# Mutating a nanobody against a Zoopagales SCP2 protein

The target was an SCP2 sterol-binding domain-containing protein from Zoopagales.

Target sequence: MPASANDIFKQIATGLEALPQEKRKALVSKTKSVFVFDVKTSSGQEKRTLNLKKDAGSFSEGAAEKPEITIAIAEPDFVALAEGKQNGQKLFMGGKLKIKGNMMLAMKLDGILKELKPQSKL

Starting nanobody, numbered sequentially along the chain: QVQLVESGGGLVQAGGSLRLSCAASGFTVSDLNMGWYRQAPGKEREFVAAINYDDGSTYYADSVKGRFTISRDNAKNTVYLQMNSLKPEDTAVYYCAVEYSPGDLDPSGVAYWGQGTQVTVSS

Backbone model:
Amino acid sequence: MPASANDIFKQIATGLEALPQEKRKALVSKTKSVFVFDVKTSSGQEKRTLNLKKDAGSFSEGAAEKPEITIAIAEPDFVALAEGKQNGQKLFMGGKLKIKGNMMLAMKLDGILKELKPQSKL
Amino acid sequence: QVQLVESGGGLVQAGGSLRLSCAASGFTVSDLNMGWYRQAPGKEREFVAAINYDDGSTYYADSVKGRFTISRDNAKNTVYLQMNSLKPEDTAVYYCAVEYSPGDLDPSGVAYWGQGTQVTVSS
Repeated sequence: MPASANDIFKQIATGLEALPQEKRKALVSKTKSVFVFDVKTSSGQEKRTLNLKKDAGSFSEGAAEKPEITIAIAEPDFVALAEGKQNGQKLFMGGKLKIKGNMMLAMKLDGILKELKPQSKL
Repeated sequence: QVQLVESGGGLVQAGGSLRLSCAASGFTVSDLNMGWYRQAPGKEREFVAAINYDDGSTYYADSVKGRFTISRDNAKNTVYLQMNSLKPEDTAVYYCAVEYSPGDLDPSGVAYWGQGTQVTVSS
């Protein structure tokens, strides 16, 4: 079945909740940043905030007021990025990923999303 | 597609002025940290000026403080470098740049370079 932006959002939320407390804090400590995802879908704009700046992190609806980075992207590209089938630099250079803020965080996004994937039974 | 196109370079006498332009496409110049760098013959690229996306704070190399001004025009999606009181030592290829992070002020912190524009200051 093709993934959707909603599938990816659920993956991020579930992945954060599944991490042991120590790993959540470690991810927050090495990231220390708030991400806003602004994803364009067929039903409109879907905004989410991934807070990896304080405590053990959180994932919530809506856009934080002063994120370190805002990512604006269409759903197909967002899904490809989250599935590891595309990288942030290539999407940025092609004009498909609009970045406001700290560009280094955009380049690290693939790795951050991989850490938040629900554990498979490997 | 992301592109940076510098213009405004040329030959100018010492004491003169030039304004460099960097027209950007594929992103909005006020969303990212932007900078100017230069490379003189036989030397490595060096930082000249930067402007932060968030509050518009500006930074300058000591050698150009008081003489050069970085600015941006969001309507034209363009970053400028106004160069006054030019000296022969300012002769270089000038590059527009997108910075990875604020405050790096170093070529290794540049995510994307423009093609460059030649500035030659005659004595």

All structures and outcomes here were predicted by computation, not measured.

## 1. D31Y, E99P and Y100L

In the presence of D31Y, E99P and Y100L, predicted binding appeared greatly diminished. Binder Asp31, in CDR1, had rested against target Lys100 and hydrogen-bonded to target Gly101 through the backbone. In CDR3, binder Glu99 had grazed target Met103, while Tyr100 made backbone hydrogen bonds with the target's Met103 and Met104. The variant could not be placed reliably, but a rigid proline may have distorted the adjacent hydrogen-bonding backbone.

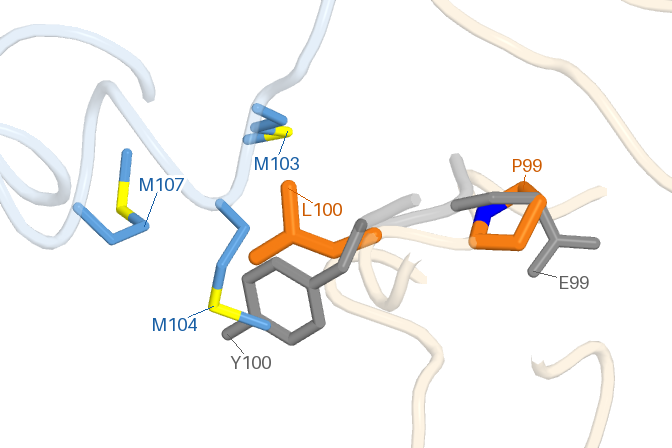
Y100L and E99P overlaid on the earlier pose, with old side chains gray, new ones orange, and target Met103, Met104 and Met107 blue. Here and below, any dashes link polar atoms that lie close in one sampled model; the text goes by what most predictions agree on, which may be fewer bonds.

## 2. G26A and P102D

Versus the starting design, G26A with P102D was predicted to bind better, and this variant became the working design. Binder Ala26, in CDR1, kept glycine's backbone hydrogen bond to target Lys98. Binder position 102, in CDR3, had no consistent contact before or after. These contacts did not explain the gain, and neither mutation could be credited alone.

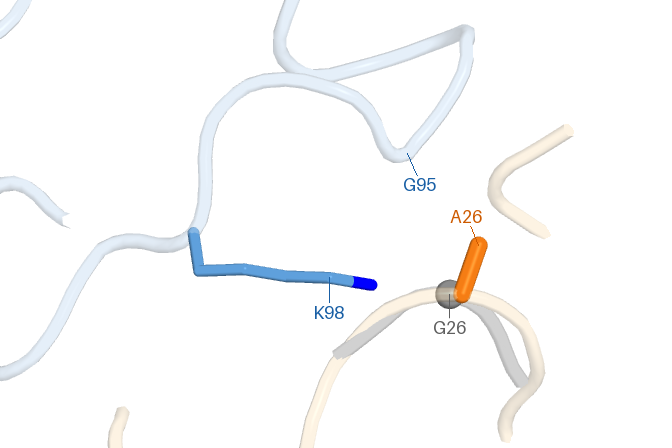
G26A beside target Gly95 and Lys98.

## 3. D31E and Y112T

When the binder carried D31E and Y112T, its modelled affinity fell. Binder Glu31 preserved aspartate's contacts with target Lys100 and Gly101. Binder Tyr112, in CDR3, had lain against target Met93, whereas threonine only brushed that residue and its neighbour Phe92. Losing an aromatic ring against this hydrophobic helix seemed the likelier cause.

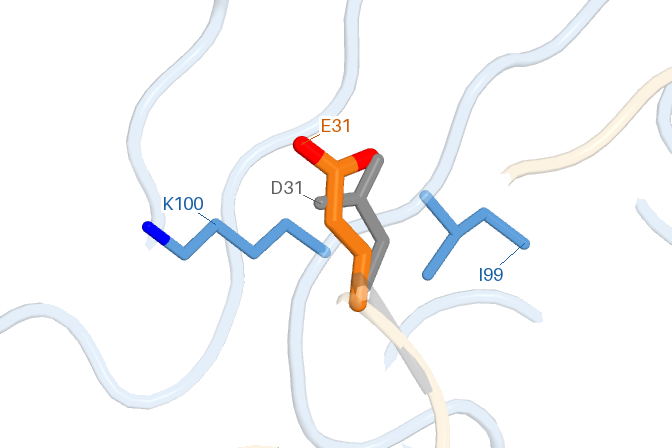
D31E beside target Ile99 and Lys100.

## 4. D31E, V98T and Y100S

With D31E, V98T and Y100S, the binder was expected to bind far less avidly. In the working design, Tyr100 lay across target Met103, Met104 and Met107, and Val98 just reached target Met103. No dependable complex emerged. Since Glu31 had kept its contacts in variant 3, suspicion fell on the CDR3 changes, especially a small, polar serine facing the methionines.

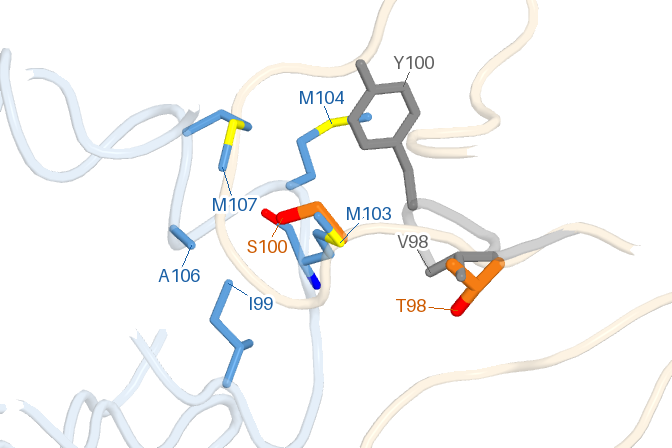
Y100S and V98T overlaid on the earlier pose, near target Met103, Met104 and Met107.

## 5. V98K, A111I and Y112K

Computed binding strength for the V98K, A111I and Y112K variant was far lower than for the working design. Binder Ala111 had nestled against target Met103, with Val98 at its edge, and binder Tyr112 had covered target Met93. The new arrangement was uncertain. Charged lysines probably suited this greasy surface poorly, and isoleucine may have crowded alanine's space.

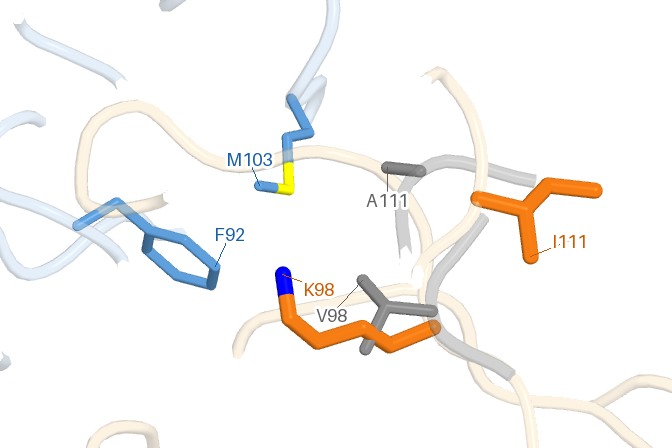
A111I and V98K overlaid on the earlier pose, near target Phe92 and Met103.

## 6. D31E and L32F

In the presence of D31E and L32F, modelled binding appeared sharply reduced. Binder Leu32, in CDR1, had fitted among target Phe92, Ile99 and Met103, and the variant had no trustworthy placement. Glu31 had been compatible with the pose in variant 3, so phenylalanine, although hydrophobic, may have been too bulky for this spot.

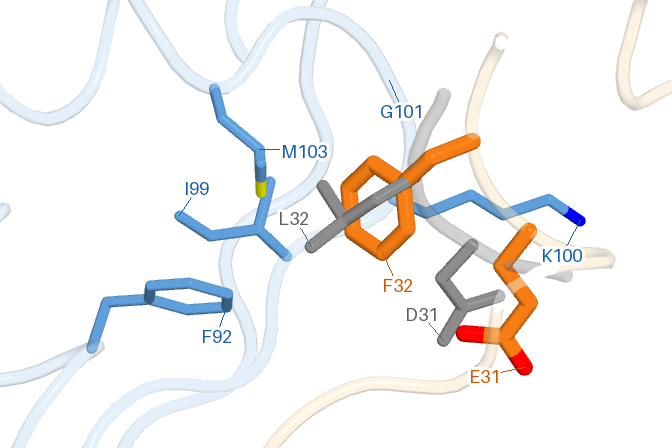
L32F and D31E with target Phe92, Ile99, Lys100 and Met103.

## 7. F27N and L32M

Versus the working design, F27N with L32M was predicted to bind much worse. Binder Phe27 and Leu32 had both pressed against target Phe92, and the prediction no longer settled on a position for the binder. Asparagine put a polar amide where an aromatic ring had been, while methionine traded leucine's branched shape for a flexible chain. Either could have loosened this hydrophobic cluster.

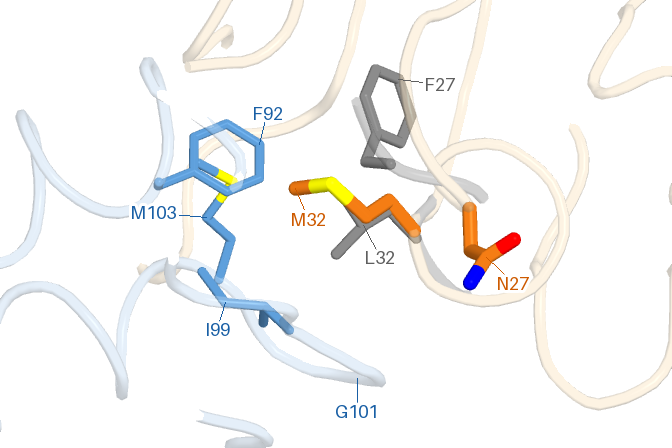
L32M and F27N overlaid on the earlier pose, near target Phe92, Ile99 and Met103.

## 8. A26S and Y100W

When the binder carried A26S and Y100W, its predicted affinity fell steeply. Binder Ala26 had bonded to target Lys98 through its backbone, which serine could in principle also do. Tryptophan may have been too large for the place binder Tyr100 held on the target's methionines, though no reliable structure was available to check this.

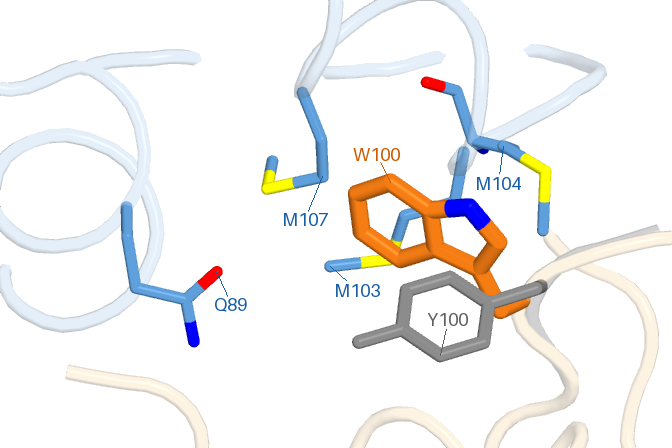
Y100W overlaid on the earlier pose, near target Gln89, Met103, Met104 and Met107.

## 9. A26V, D31Q and Y53V

With A26V, D31Q and Y53V, the binder was expected to hold the target far less tightly. Binder Ala26, Asp31 and the CDR2 residue Tyr53 had lined the target's strand and loop from Lys98 to Gly101. The new contacts could not be established. Valine's branching near the backbone might have strained CDR1 at position 26, and its short reach might have left a gap at 53.

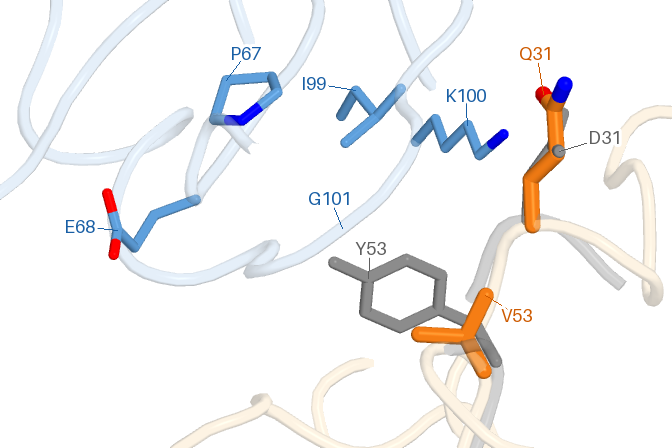
D31Q and Y53V overlaid on the earlier pose, near target Glu68, Lys100 and Gly101.

## 10. F27L and D31V

Modelled binding strength for the F27L and D31V variant was far below the working design's. Binder Phe27 had met target Phe92, and binder Asp31 had met target Lys100, but the variant's docking was uncertain. Losing the ring-to-ring contact, or the negative charge beside the lysine, could each have contributed.

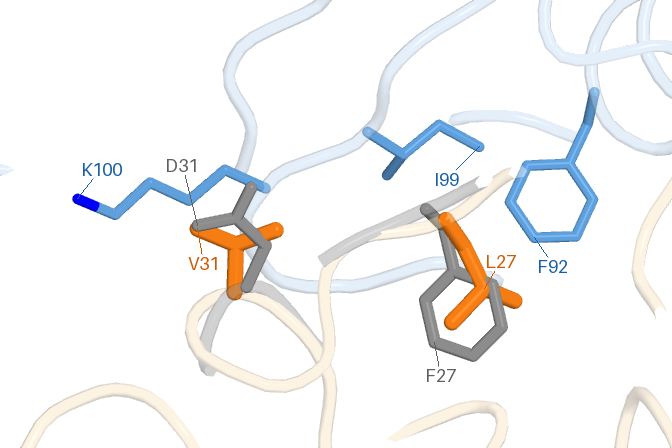
D31V and F27L overlaid on the earlier pose, near target Phe92, Ile99 and Lys100.

## 11. Y53W, Y100L and S101N

In the presence of Y53W, Y100L and S101N, predicted binding appeared essentially unaffected, and the working design was retained. Binder Trp53 touched target Lys100 as well as Gly101. Binder Asn101 leaned on target Met104, where serine had only skimmed target Asn102.

Meanwhile, binder Leu100 kept its packing and backbone bond with target Met104 but lost Met103 and Met107, and binder Ala111 also lost target Met103. Gains and losses may have cancelled.

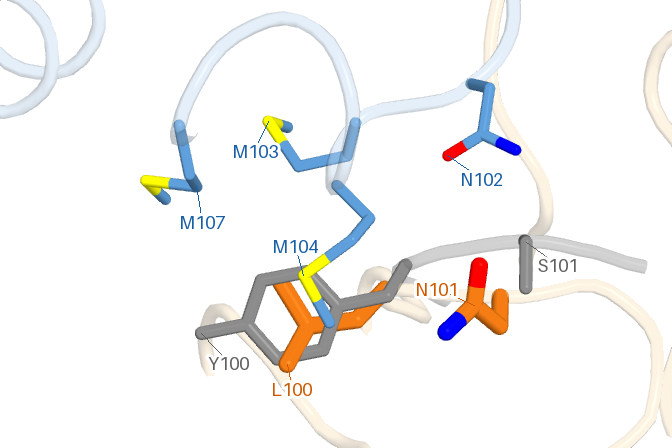
Y100L and S101N beside target Asn102, Met103, Met104 and Met107.

## 12. Y100R, S101A and Y112R

Versus the working design, the Y100R, S101A and Y112R variant was computed to bind far worse. Both binder tyrosines had covered target methionines, while Ser101 had made little contact. No convincing complex was found. As with the lysines of variant 5, positive charge on a nonpolar surface was a plausible cause.

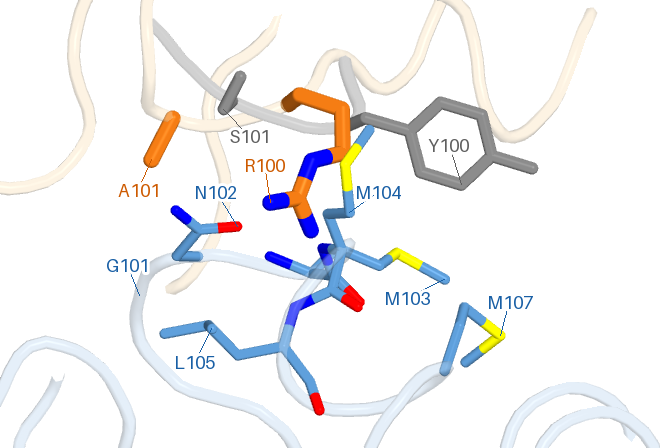
Y100R and S101A overlaid on the earlier pose, near target Asn102, Met103, Met104 and Met107.

## 13. L32R and Y112G

When the binder carried L32R and Y112G, its expected affinity dropped sharply. It adopted a different pose, in which neither new residue kept hold of the target. Arginine probably could not replace binder Leu32 among target Phe92, Ile99 and Met103, and glycine offered no side chain to target Met93.

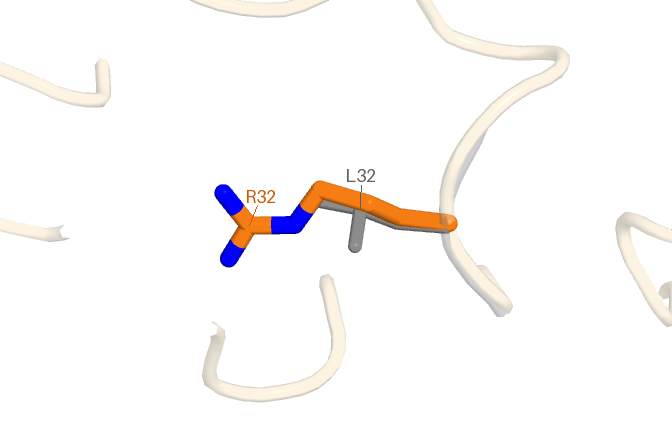
L32R with the old binder overlaid on the new pose and no target residue near enough to draw.

## 14. F27D, E99R and A111P

With F27D, E99R and A111P, the binder was predicted to bind much less avidly. Binder Phe27 had contacted target Phe92, while binder Ala111 and, marginally, Glu99 had contacted target Met103. The resulting pose was unreliable. A carboxylate facing an aromatic ring and a proline constraining CDR3 were both possible culprits, as was the charge reversal.

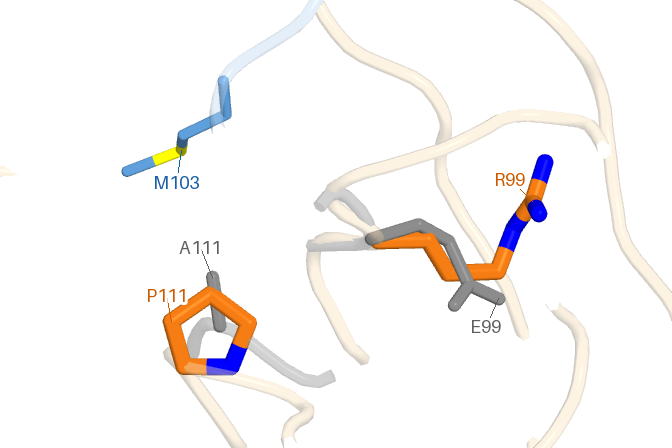
A111P and E99R overlaid on the earlier pose, near target Met103.

## 15. A26G, Y100F and D102A

Predicted binding strength for the A26G, Y100F and D102A variant was much lower than for the working design. Binder Phe100 still lay on target Met104 and Met107, but lost the packing against Met103 and tyrosine's backbone hydrogen bonds. Those bonds did not involve the hydroxyl, so the loop may have shifted. Binder Gly26 still bonded to target Lys98, and binder position 102 stayed out of contact. Because both mutations from variant 2 were also replaced, Y100F could not take the blame alone.

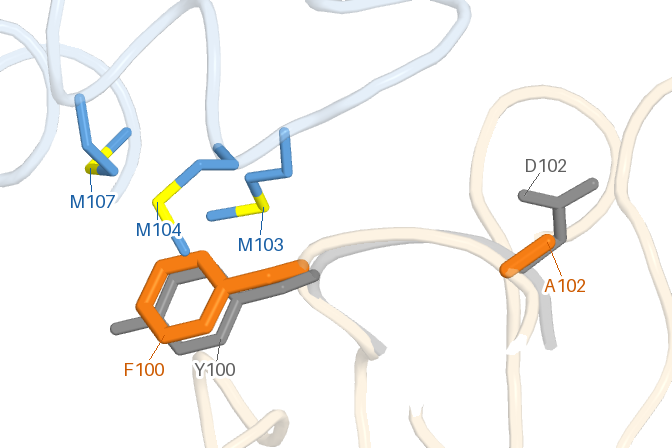
Y100F and D102A with target Met103, Met104 and Met107.

## 16. F27W, Y100L and Y112F

In the presence of F27W, Y100L and Y112F, computed binding appeared greatly weakened. Binder Trp27 added a hydrogen bond to the backbone of target Phe92 and reached Met93, and binder Phe112 spread onto target Gln89, Phe92 and Met103. However, binder Leu100 missed target Met107. The binder's framework Val2 also lost its packing against target Phe92 and Met93 and its backbone bond to Met93, which binder Gln3 engaged instead. The larger tryptophan may have displaced Val2, and the new contacts evidently did not compensate for what was lost.

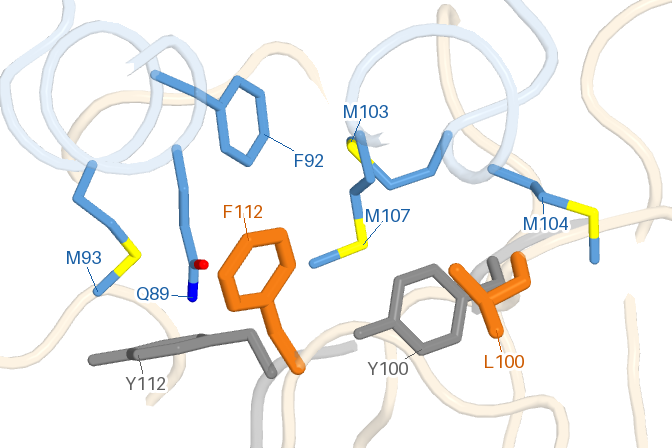
Y100L and Y112F beside target Gln89, Phe92, Met93, Met103, Met104 and Met107.

## 17. N33T, Y53W and G103D

Versus the working design, the N33T, Y53W and G103D variant was predicted to bind better, and all three mutations were kept. Where binder Tyr53 had touched target Gly101, tryptophan's broader ring also reached target Glu68 and Lys100. Binder positions 33 and 103 had no lasting contact before or after. Trp53 was thus the most visible explanation, although it was never tested alone and the others could have influenced loop shape.

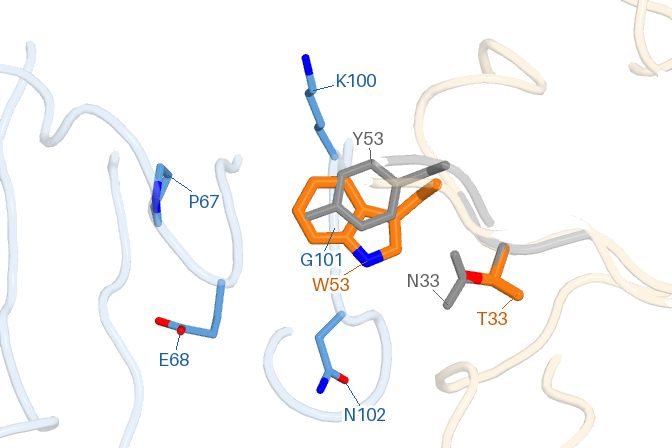
Y53W and N33T with target Pro67, Glu68, Lys100 and Gly101.

## The final design and what the target favors

Variant 17 was the best overall. It carried G26A, N33T, Y53W, P102D and G103D, and was predicted to bind far better than the starting nanobody.

Final sequence: QVQLVESGGGLVQAGGSLRLSCAASAFTVSDLTMGWYRQAPGKEREFVAAINWDDGSTYYADSVKGRFTISRDNAKNTVYLQMNSLKPEDTAVYYCAVEYSDDDLDPSGVAYWGQGTQVTVSS

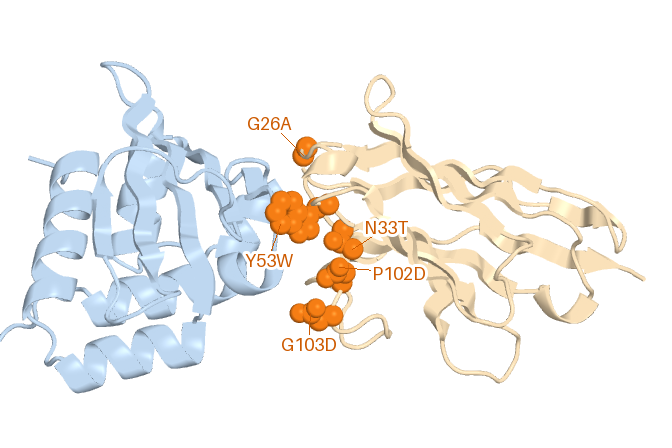
The final complex, with the target pale blue, the binder pale orange and side chains differing from the start as orange spheres.

The predictions favored well-fitted hydrophobic side chains over the target's helices. Binder Val2, Phe27 and Tyr112 covered target Phe92 and Met93, and binder Leu32 sat against target Phe92 and Ile99. The binder's small Ala111 met target Met103, while its Tyr100 spanned target Met103, Met104 and Met107. Leucine at binder position 100 was tolerated only alongside Y53W and S101N.

Along the target's strand and loops, the favored binder had a small alanine at 26, aspartate at 31 and a broad aromatic ring at 53. Backbone hydrogen bonds from binder positions 2, 26, 31 and 100 completed the interface, suggesting that main-chain shape mattered too.

The predictions disfavored variants that put charged or small polar residues at the hydrophobic contacts, extra bulk at binder positions 27, 32, 100 or 111, or proline at 99 or 111. Since mutations always came in groups, these preferences remained inferences. Both predicted gains came with the hydrophobic contact residues left intact and the changes made around them.